Side-chain changes in a minibinder for a DUF7878 protein

The target is a DUF7878 domain-containing protein from Pectobacteriaceae: MEYPPGERKTNIDFNYLTIPSVNPNPQLLSEIEGRLIIKVNDEVFFDESDILLLELAKELSAWISVGSGDFIYYSMDYEEGPILSFQETEGSWRLSSVWCDEYIEKISYNSFLKQAECFISNLVSYLNNSHINHLDGLIKKI

We start from this minibinder: NPPAPPDQRLPFDENVAIKARAKTLARRVEKLVKAGKLDEALDLYRSTERELGPGIRSLTPSFRENVNGVLDAVRALIEKAQQ

Backbone model:
């Protein structure tokens, strides 16, 4: 068992990517969109299309690289505030979004971290297979 | 409406702002439709078209395609809900 008893596990997945069909803008972060799905103990917490997946991956990689602190994700595509937040309060981690009325507490930090790492790796592999390469300047080494 | 000539298009930051505004407002319209508030959804959609219309012609092709697609999808959602 990798996680303390009573903590919730996350799963972070994506699909239905849209890659621009015309000459892309020089800032690829604004162009790679897709459906982002986050489950907690197999229940859907977040399931939204039109998420800037590469921007999210960049922000997650930066957070992982620092190795401490809260993850608070503001997307350039959405004005409402952080669409995804992973924050610690008194040793307990919670997952929240401005689009969700309720947050989920007692999230396993290691589960979220591993899923974030898997998400980044899977996205980079997908983009490489779609002939979008040279992401080193955007994605921090983790 | 035809796209603006290349030398009259908006800076990248303004393209990003228009896209963000369109996506944020489209999401609000969709939420209103799902809540059964069709009059409010239609009002917000029309207000969104008025606000963004002048700038859409000046977007780069990639951003224009995206923004038009977002607005078209929301219009279709409202029209379907009115049936």
């Amino acid at each position: 068992m990798e996680y303390p008893p009573g903590e919730r596990k996350t799963n972070i997945d994506f699909n239905y990517l849209t890659i621009p069909s015309v000459n892309p803008n020089p800032q690829l972060l604004s162009e790679i969109e897709g459906r982002l799905i986050i489950k907690v103990n197999d229940e859907v917490f977040f399931d939204e299309s039109d998420i800037l997946l590469l921007e999210l991956a960049k922000e997650l990689s930066a957070w992982i690289s620092v190795g401490s602190g809260d993850f608070i994700y503001y997307s350039m595509d959405y004005e409402e505030g952080p669409i995804l937040s992973f924050q610690e309060t008194e040793g307990s981690w919670r997952l929240s979004s401005v689009w969700c009325d309720e947050y989920i507490e007692k999230i396993s930090y290691n589960s979220f971290l591993k899923q974030a790492e898997c998400f980044i790796s899977n996205l980079v592999s997908y983009l490489n297979n779609s002939h979008i390469n040279h992401l080193d300047g955007l994605i921090k080494k983790i | 409406n035809p796209p603006a000539p290349p030398d009259q298009r908006l800076p990248f930051d303004e393209n990003v702002a228009i896209k963000a505004r369109a996506k944020t407002l489209a999401r609000r319209v969709e939420k209103l439709v799902k809540a059964g508030k069709l009059d409010e959804a239609l009002d917000l959609y029309r207000s969104t078209e008025r606000e963004l219309g002048p700038g859409i012609r000046s977007l780069t092709p990639s951003f224009r395609e995206n923004v038009n697609g977002v607005l078209d999808a929301v219009r279709a959602l409202i029209e379907k809900a009115q049936q």

Every structure and change in binding described here is predicted rather than measured.

Round one puts histidine in place of the binder's Ser62 and asparagine in place of Phe63, both in helix 3. The serine hydrogen-bonds to target Glu31, while the phenylalanine grazes target Ser30. The modelled interaction gets weaker, so we keep the original. His62 merely rests against Glu31 and Asn63 finds no lasting partner; the lost hydrogen bond may be the cost.

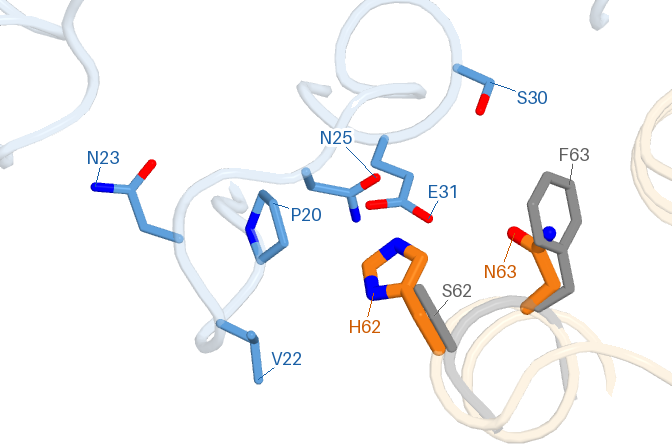
His62 and Asn63 near target Ser30 and Glu31, with old side chains gray, new ones orange and target residues blue. The close-ups each come from a single predicted structure, whose polar contacts are dashed; the discussion ignores those that don't recur across predictions.

Round two tries lysine in place of Ala20, which lies against target Asp77 from helix 1, and arginine in place of Ser62, the partner of target Glu31. Computed binding goes down, and neither stays. Arg62 forms a salt bridge with Glu31, but Lys20 spreads across target Met76 through Glu79, and binder Thr24 leaves target Glu80. Perhaps a long side chain crowds that loop.

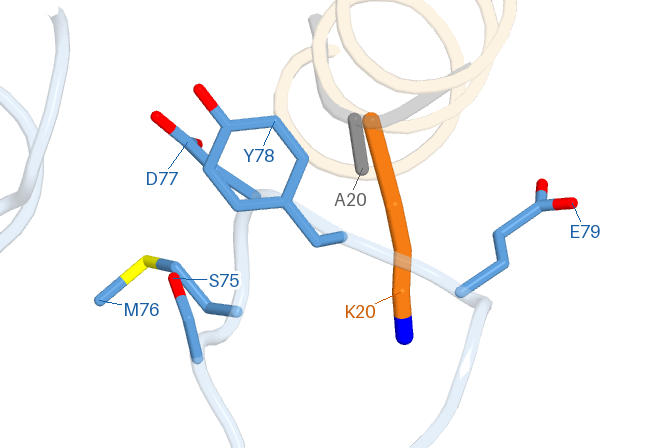
Lysine in place of Ala20, beside target Met76 through Glu79.

Round three pairs the same arginine in place of Ser62 with lysine in place of Arg27, a helix 1 residue that salt-bridges target Glu48 and leans on Trp99. This is a far better predicted binder and becomes our working design. Lys27 keeps both contacts, adding target Tyr78 and a hydrogen bond to the Ser49 backbone. Arg62 engages target Glu31, Pro26 and the Ser21 backbone, while binder Arg28 gains a salt bridge to target Glu80. Lysine's compact charged tip may fit better, though the substitutions share the credit.

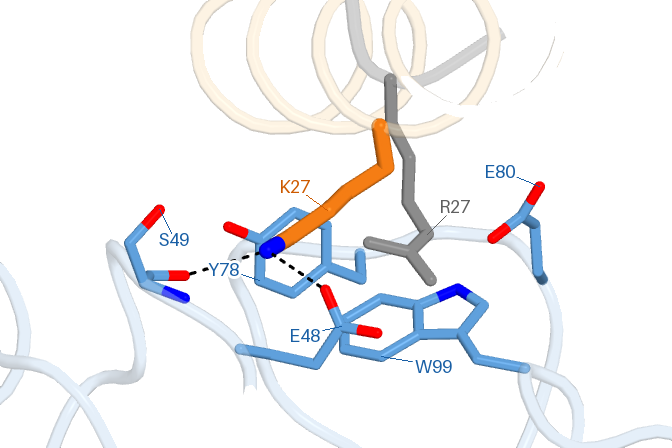
Lysine in place of Arg27, among target Glu48, Ser49, Tyr78 and Trp99.

Round four, further along helix 1, puts asparagine in place of Arg28, which pairs with target Glu80, and tyrosine in place of Lys31, which meets target Glu48 and Trp99. Computed binding drops sharply, and we discard both. The binder can no longer be placed reliably, plausibly because two positive charges facing acidic residues are gone.

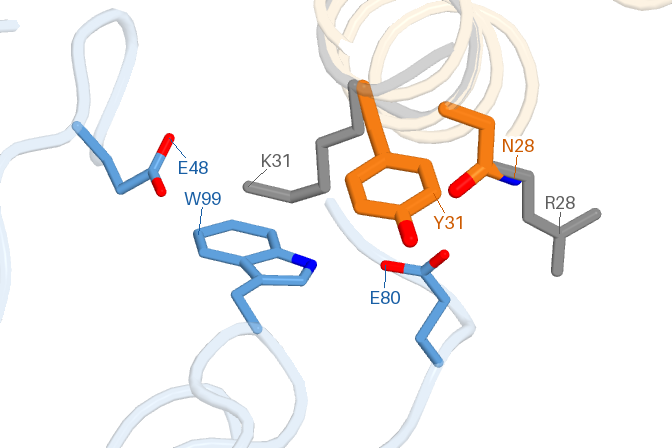
Asn28 and Tyr31, overlaid on the earlier pose near target Glu48, Glu80 and Trp99.

Round five has arginine in place of Lys19 and asparagine in place of Arg21. On the target, the lysine holds Glu33, Asp77 and the Ser30 backbone, and the old arginine holds Glu79. The pair is predicted to be very damaging and is dropped. Arg19 preserves the lysine's contacts, whereas Asn21 only brushes Glu79, so that missing salt bridge is the likelier cause.

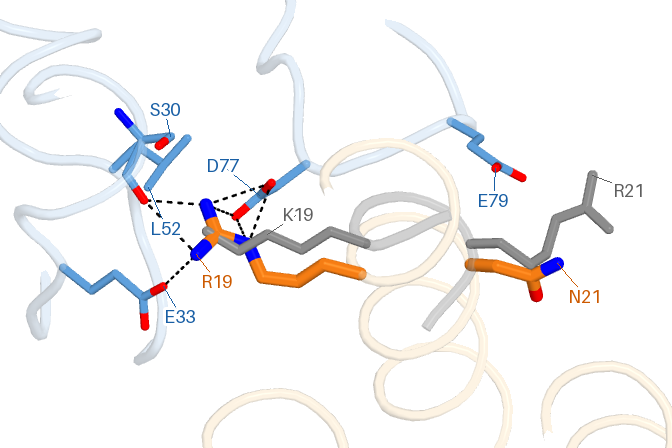
Arg19 and Asn21 with target Ser30, Glu33, Asp77 and Glu79.

In round six we have proline in place of Arg28 and phenylalanine in place of Arg62, replacing the partners of target Glu80 and Glu31. The modelled interaction gets much weaker, and the arginines stay. No dependable arrangement emerges. Neither newcomer can form a salt bridge, and proline may also distort helix 1.

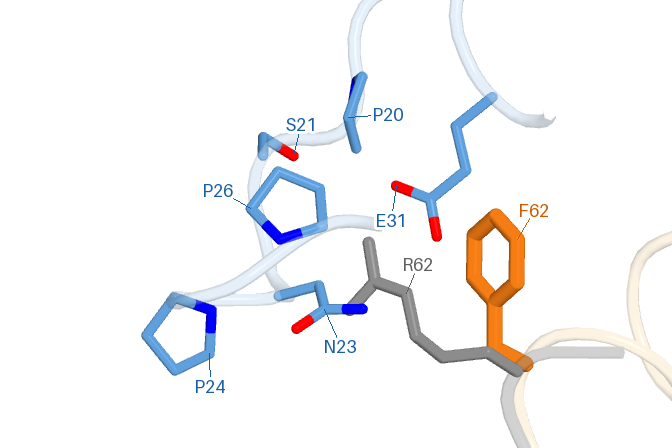
Phenylalanine in place of Arg62, near target Ser21, Pro26 and Glu31.

Round seven brings leucine in place of Ala20, next to target Asp77, and serine in place of Lys23, which salt-bridges target Glu33, Asp50 and Asp77. The variant is predicted to bind far worse and is set aside. Its position on the target is uncertain, but serine presumably leaves that acidic cluster short of a countercharge, and leucine may add crowding.

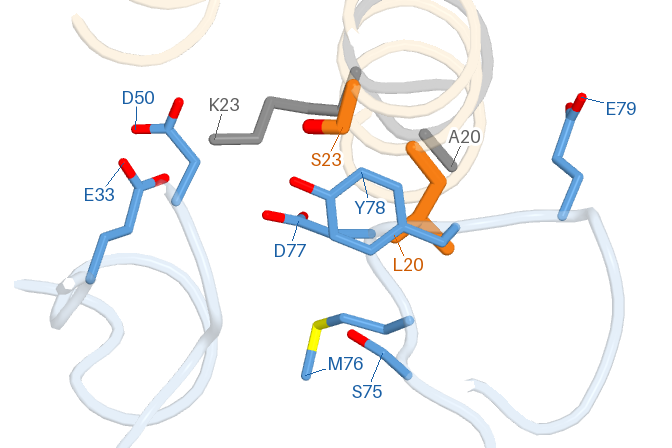
Leu20 and Ser23, overlaid on the earlier pose near target Glu33, Asp50 and Asp77.

Round eight tests tyrosine in place of Val16, which touches target Met76, and isoleucine in place of Thr24, which hydrogen-bonds to the backbone of target Glu79. Computed binding falls steeply, so neither is kept. There is no trustworthy complex to inspect. Isoleucine lacks threonine's hydroxyl, and tyrosine could be too bulky.

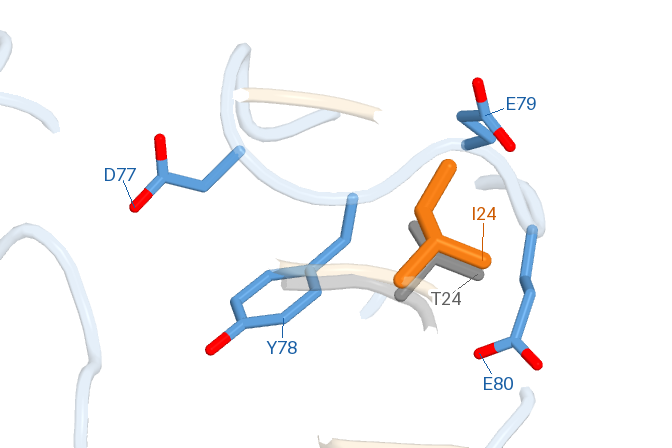
Isoleucine in place of Thr24, overlaid on the earlier pose by target Glu79 and Glu80.

Round nine puts arginine in place of both Ala20, beside target Asp77, and Lys27, which contacts target Glu48, Ser49, Tyr78 and Trp99. We get a much poorer predicted binder and leave it behind. Arg27 misses the Ser49 hydrogen bond. Arg20 covers target Met76 through Glu79 while binder Arg21, Thr24 and Arg28 each lose some packing, suggesting that the helix sits differently.

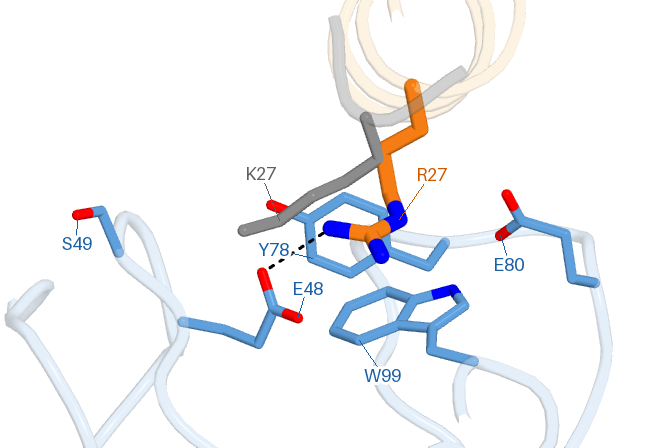
Arginine in place of Lys27, with target Glu48, Ser49, Tyr78 and Trp99.

Round ten introduces asparagine in place of Pro11, a loop residue without a steady target contact, and arginine in place of Lys31, the partner of target Glu48 and Trp99. The modelled interaction gets stronger, and both join the working design. Yet Asn11 engages nothing consistently, and Arg31 loses the salt bridge and only skims Trp99. Binder Ala20 and Thr24 do gain packing against target Tyr78 and Glu79, but the contacts offer no clear explanation.

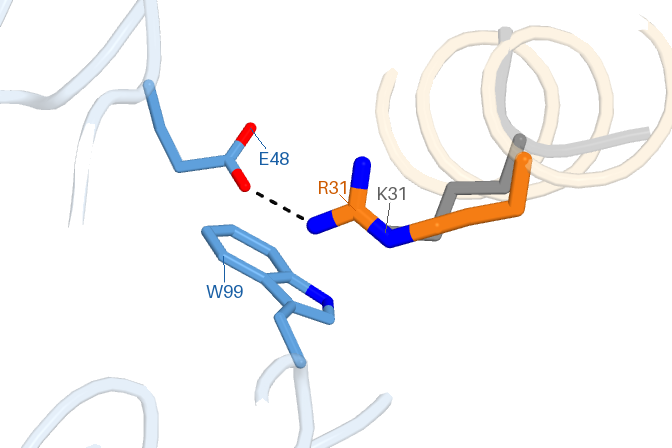
Arginine in place of Lys31, near target Glu48 and Trp99.

Round eleven uses lysine in place of Arg21 and asparagine in place of Thr24, which hold target Glu79 by its side chain and backbone respectively. Predicted binding is far worse, and the working design stands. Lys21 retains its salt bridge, but Asn24 loses the backbone hydrogen bond, and binder Arg28 stops pairing with target Glu80. That points toward threonine as the greater loss.

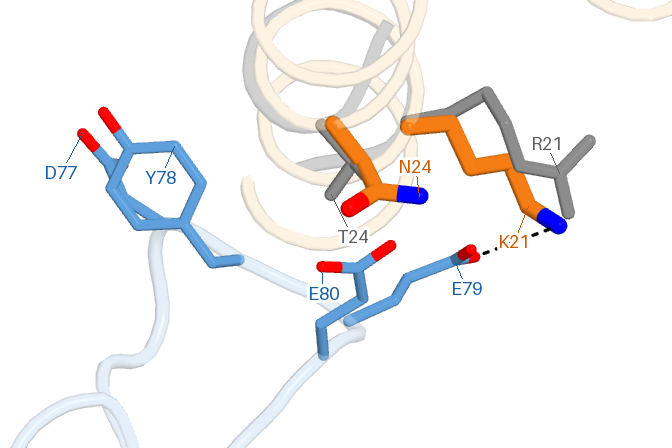
Lys21 and Asn24 beside target Glu79 and Glu80.

Round twelve returns to arginine in place of both Ala20, now touching target Asp77 and Tyr78, and Lys27, still bonded to target Glu48 and Ser49. Computed binding goes down, and we retain neither. Arg20 adds a hydrogen bond to the backbone of target Met76, but Arg27 again misses Ser49, and binder Arg21 loses packing against target Glu79. The gains apparently do not cover the losses.

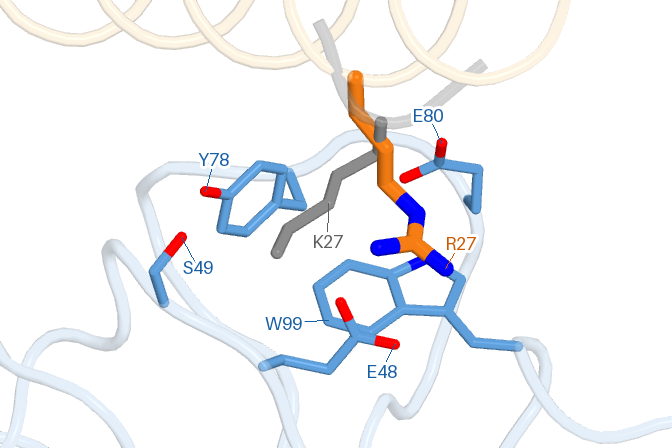
Arginine in place of Lys27, facing target Glu48, Ser49 and Trp99.

Round thirteen offers methionine in place of Val16, against target Met76, and histidine in place of Lys27, at target Glu48 and Ser49. The pair is predicted to be tolerated, with essentially no change, so the working design remains. Met16 still touches Met76. His27 hydrogen-bonds to Glu48 and rests on target Trp99, while binder Asn66 regains a hydrogen bond to target Glu33. These contacts may offset the lysine's lost bonds, so the Ser49 link seems dispensable here.

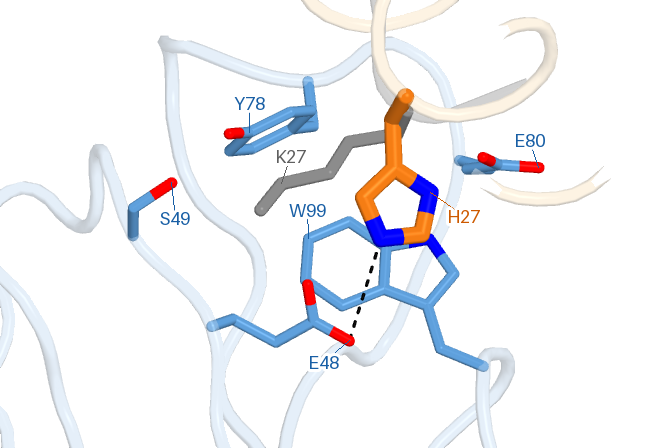
Histidine in place of Lys27, near target Glu48, Ser49 and Trp99.

Round fourteen places arginine in place of both Lys19, which bridges target Glu33 and Asp77, and Lys27, at target Glu48 and Ser49. It is a poorer predicted binder, so the lysines stay. Arg19 loses Glu33 and Arg27 loses Serine 49's backbone bond. Since charge is unchanged, side-chain shape probably matters.

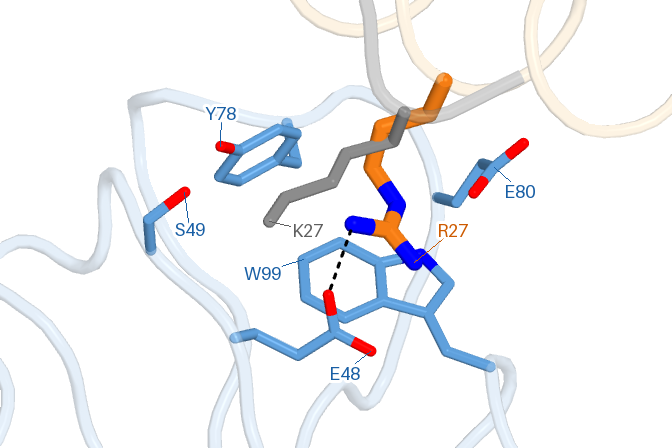
Arginine in place of Lys27, beside target Glu48, Ser49 and Tyr78.

Round fifteen takes leucine in place of Val16, on target Met76, and asparagine in place of Lys19, at target Ser30, Glu33 and Asp77. The modelled interaction weakens, and neither goes forward. Leu16 maintains its contact, but Asn19 manages only a hydrogen bond to Asp77. A short, neutral side chain likely serves this acidic patch less well.

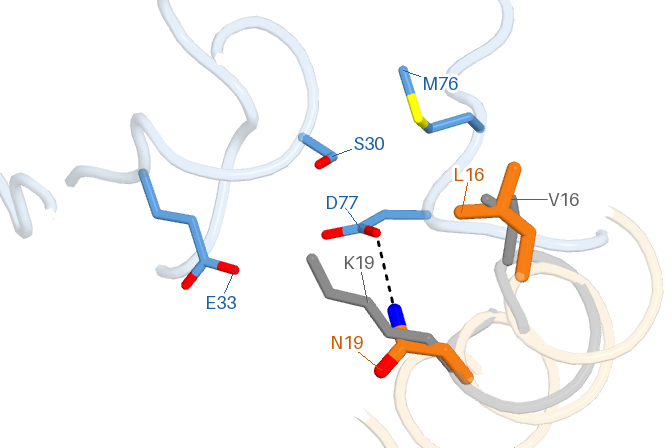
Leu16 and Asn19 with target Ser30, Glu33, Met76 and Asp77.

Round sixteen puts arginine in place of both Lys37, a loop residue with no lasting target contact, and Asn66, which now scarcely reaches target Glu33 from helix 3. Computed binding goes up, and we adopt both. Arg37 remains unengaged, while Arg66 salt-bridges target Glu33 and Asp50, the likely source of the gain. Binder Lys23 trades its own bridge with Asp50 for a backbone hydrogen bond.

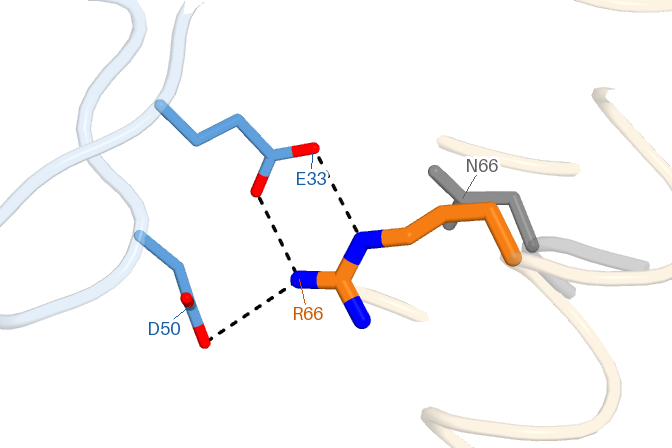
Arginine in place of Asn66, with target Glu33 and Asp50.

That gives the best design overall, predicted to bind far better than the start, with Asn11, Lys27, Arg31, Arg37, Arg62 and Arg66 as its substitutions: NPPAPPDQRLNFDENVAIKARAKTLAKRVERLVKAGRLDEALDLYRSTERELGPGIRSLTPRFRERVNGVLDAVRALIEKAQQ

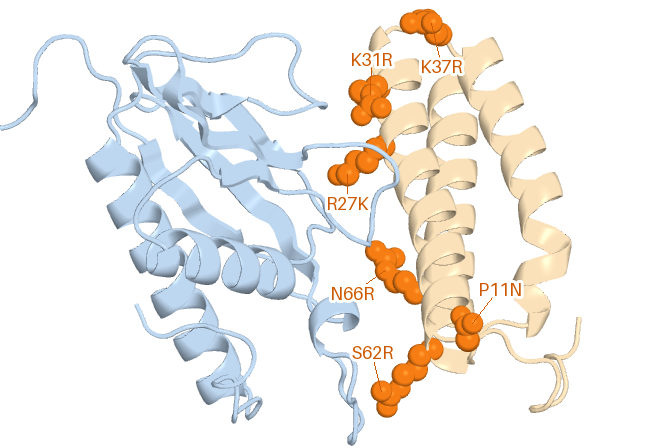
The final complex, with the target pale blue, the binder pale orange and the changed side chains as orange spheres.

So what does this target want? The predictions favor positive side chains along helix 1, facing the target's acidic surface: Lys19 and Lys23 for target Glu33 and Asp77, Arg21 for Glu79, and Lys27 for Glu48. Binder Arg28 and, in the final model, Arg31 pair with target Glu80. From helix 3, Arg66 has the length and charge for target Glu33 and Asp50. Arg62 arrived with a large predicted gain but is not among the final contacts, so its role is uncertain.

Between the charges, the predictions favor Phe12 against target Gln27, a moderate hydrophobic residue at binder position 16 against target Met76, little alanine at 20, and threonine at 24 for the target's Glu79 backbone. They discourage bulk at binder position 20, arginine at 27, and neutral replacements at 19, 21, 23 or 28. Because the substitutions all came in pairs, each of these single-position preferences remains an inference.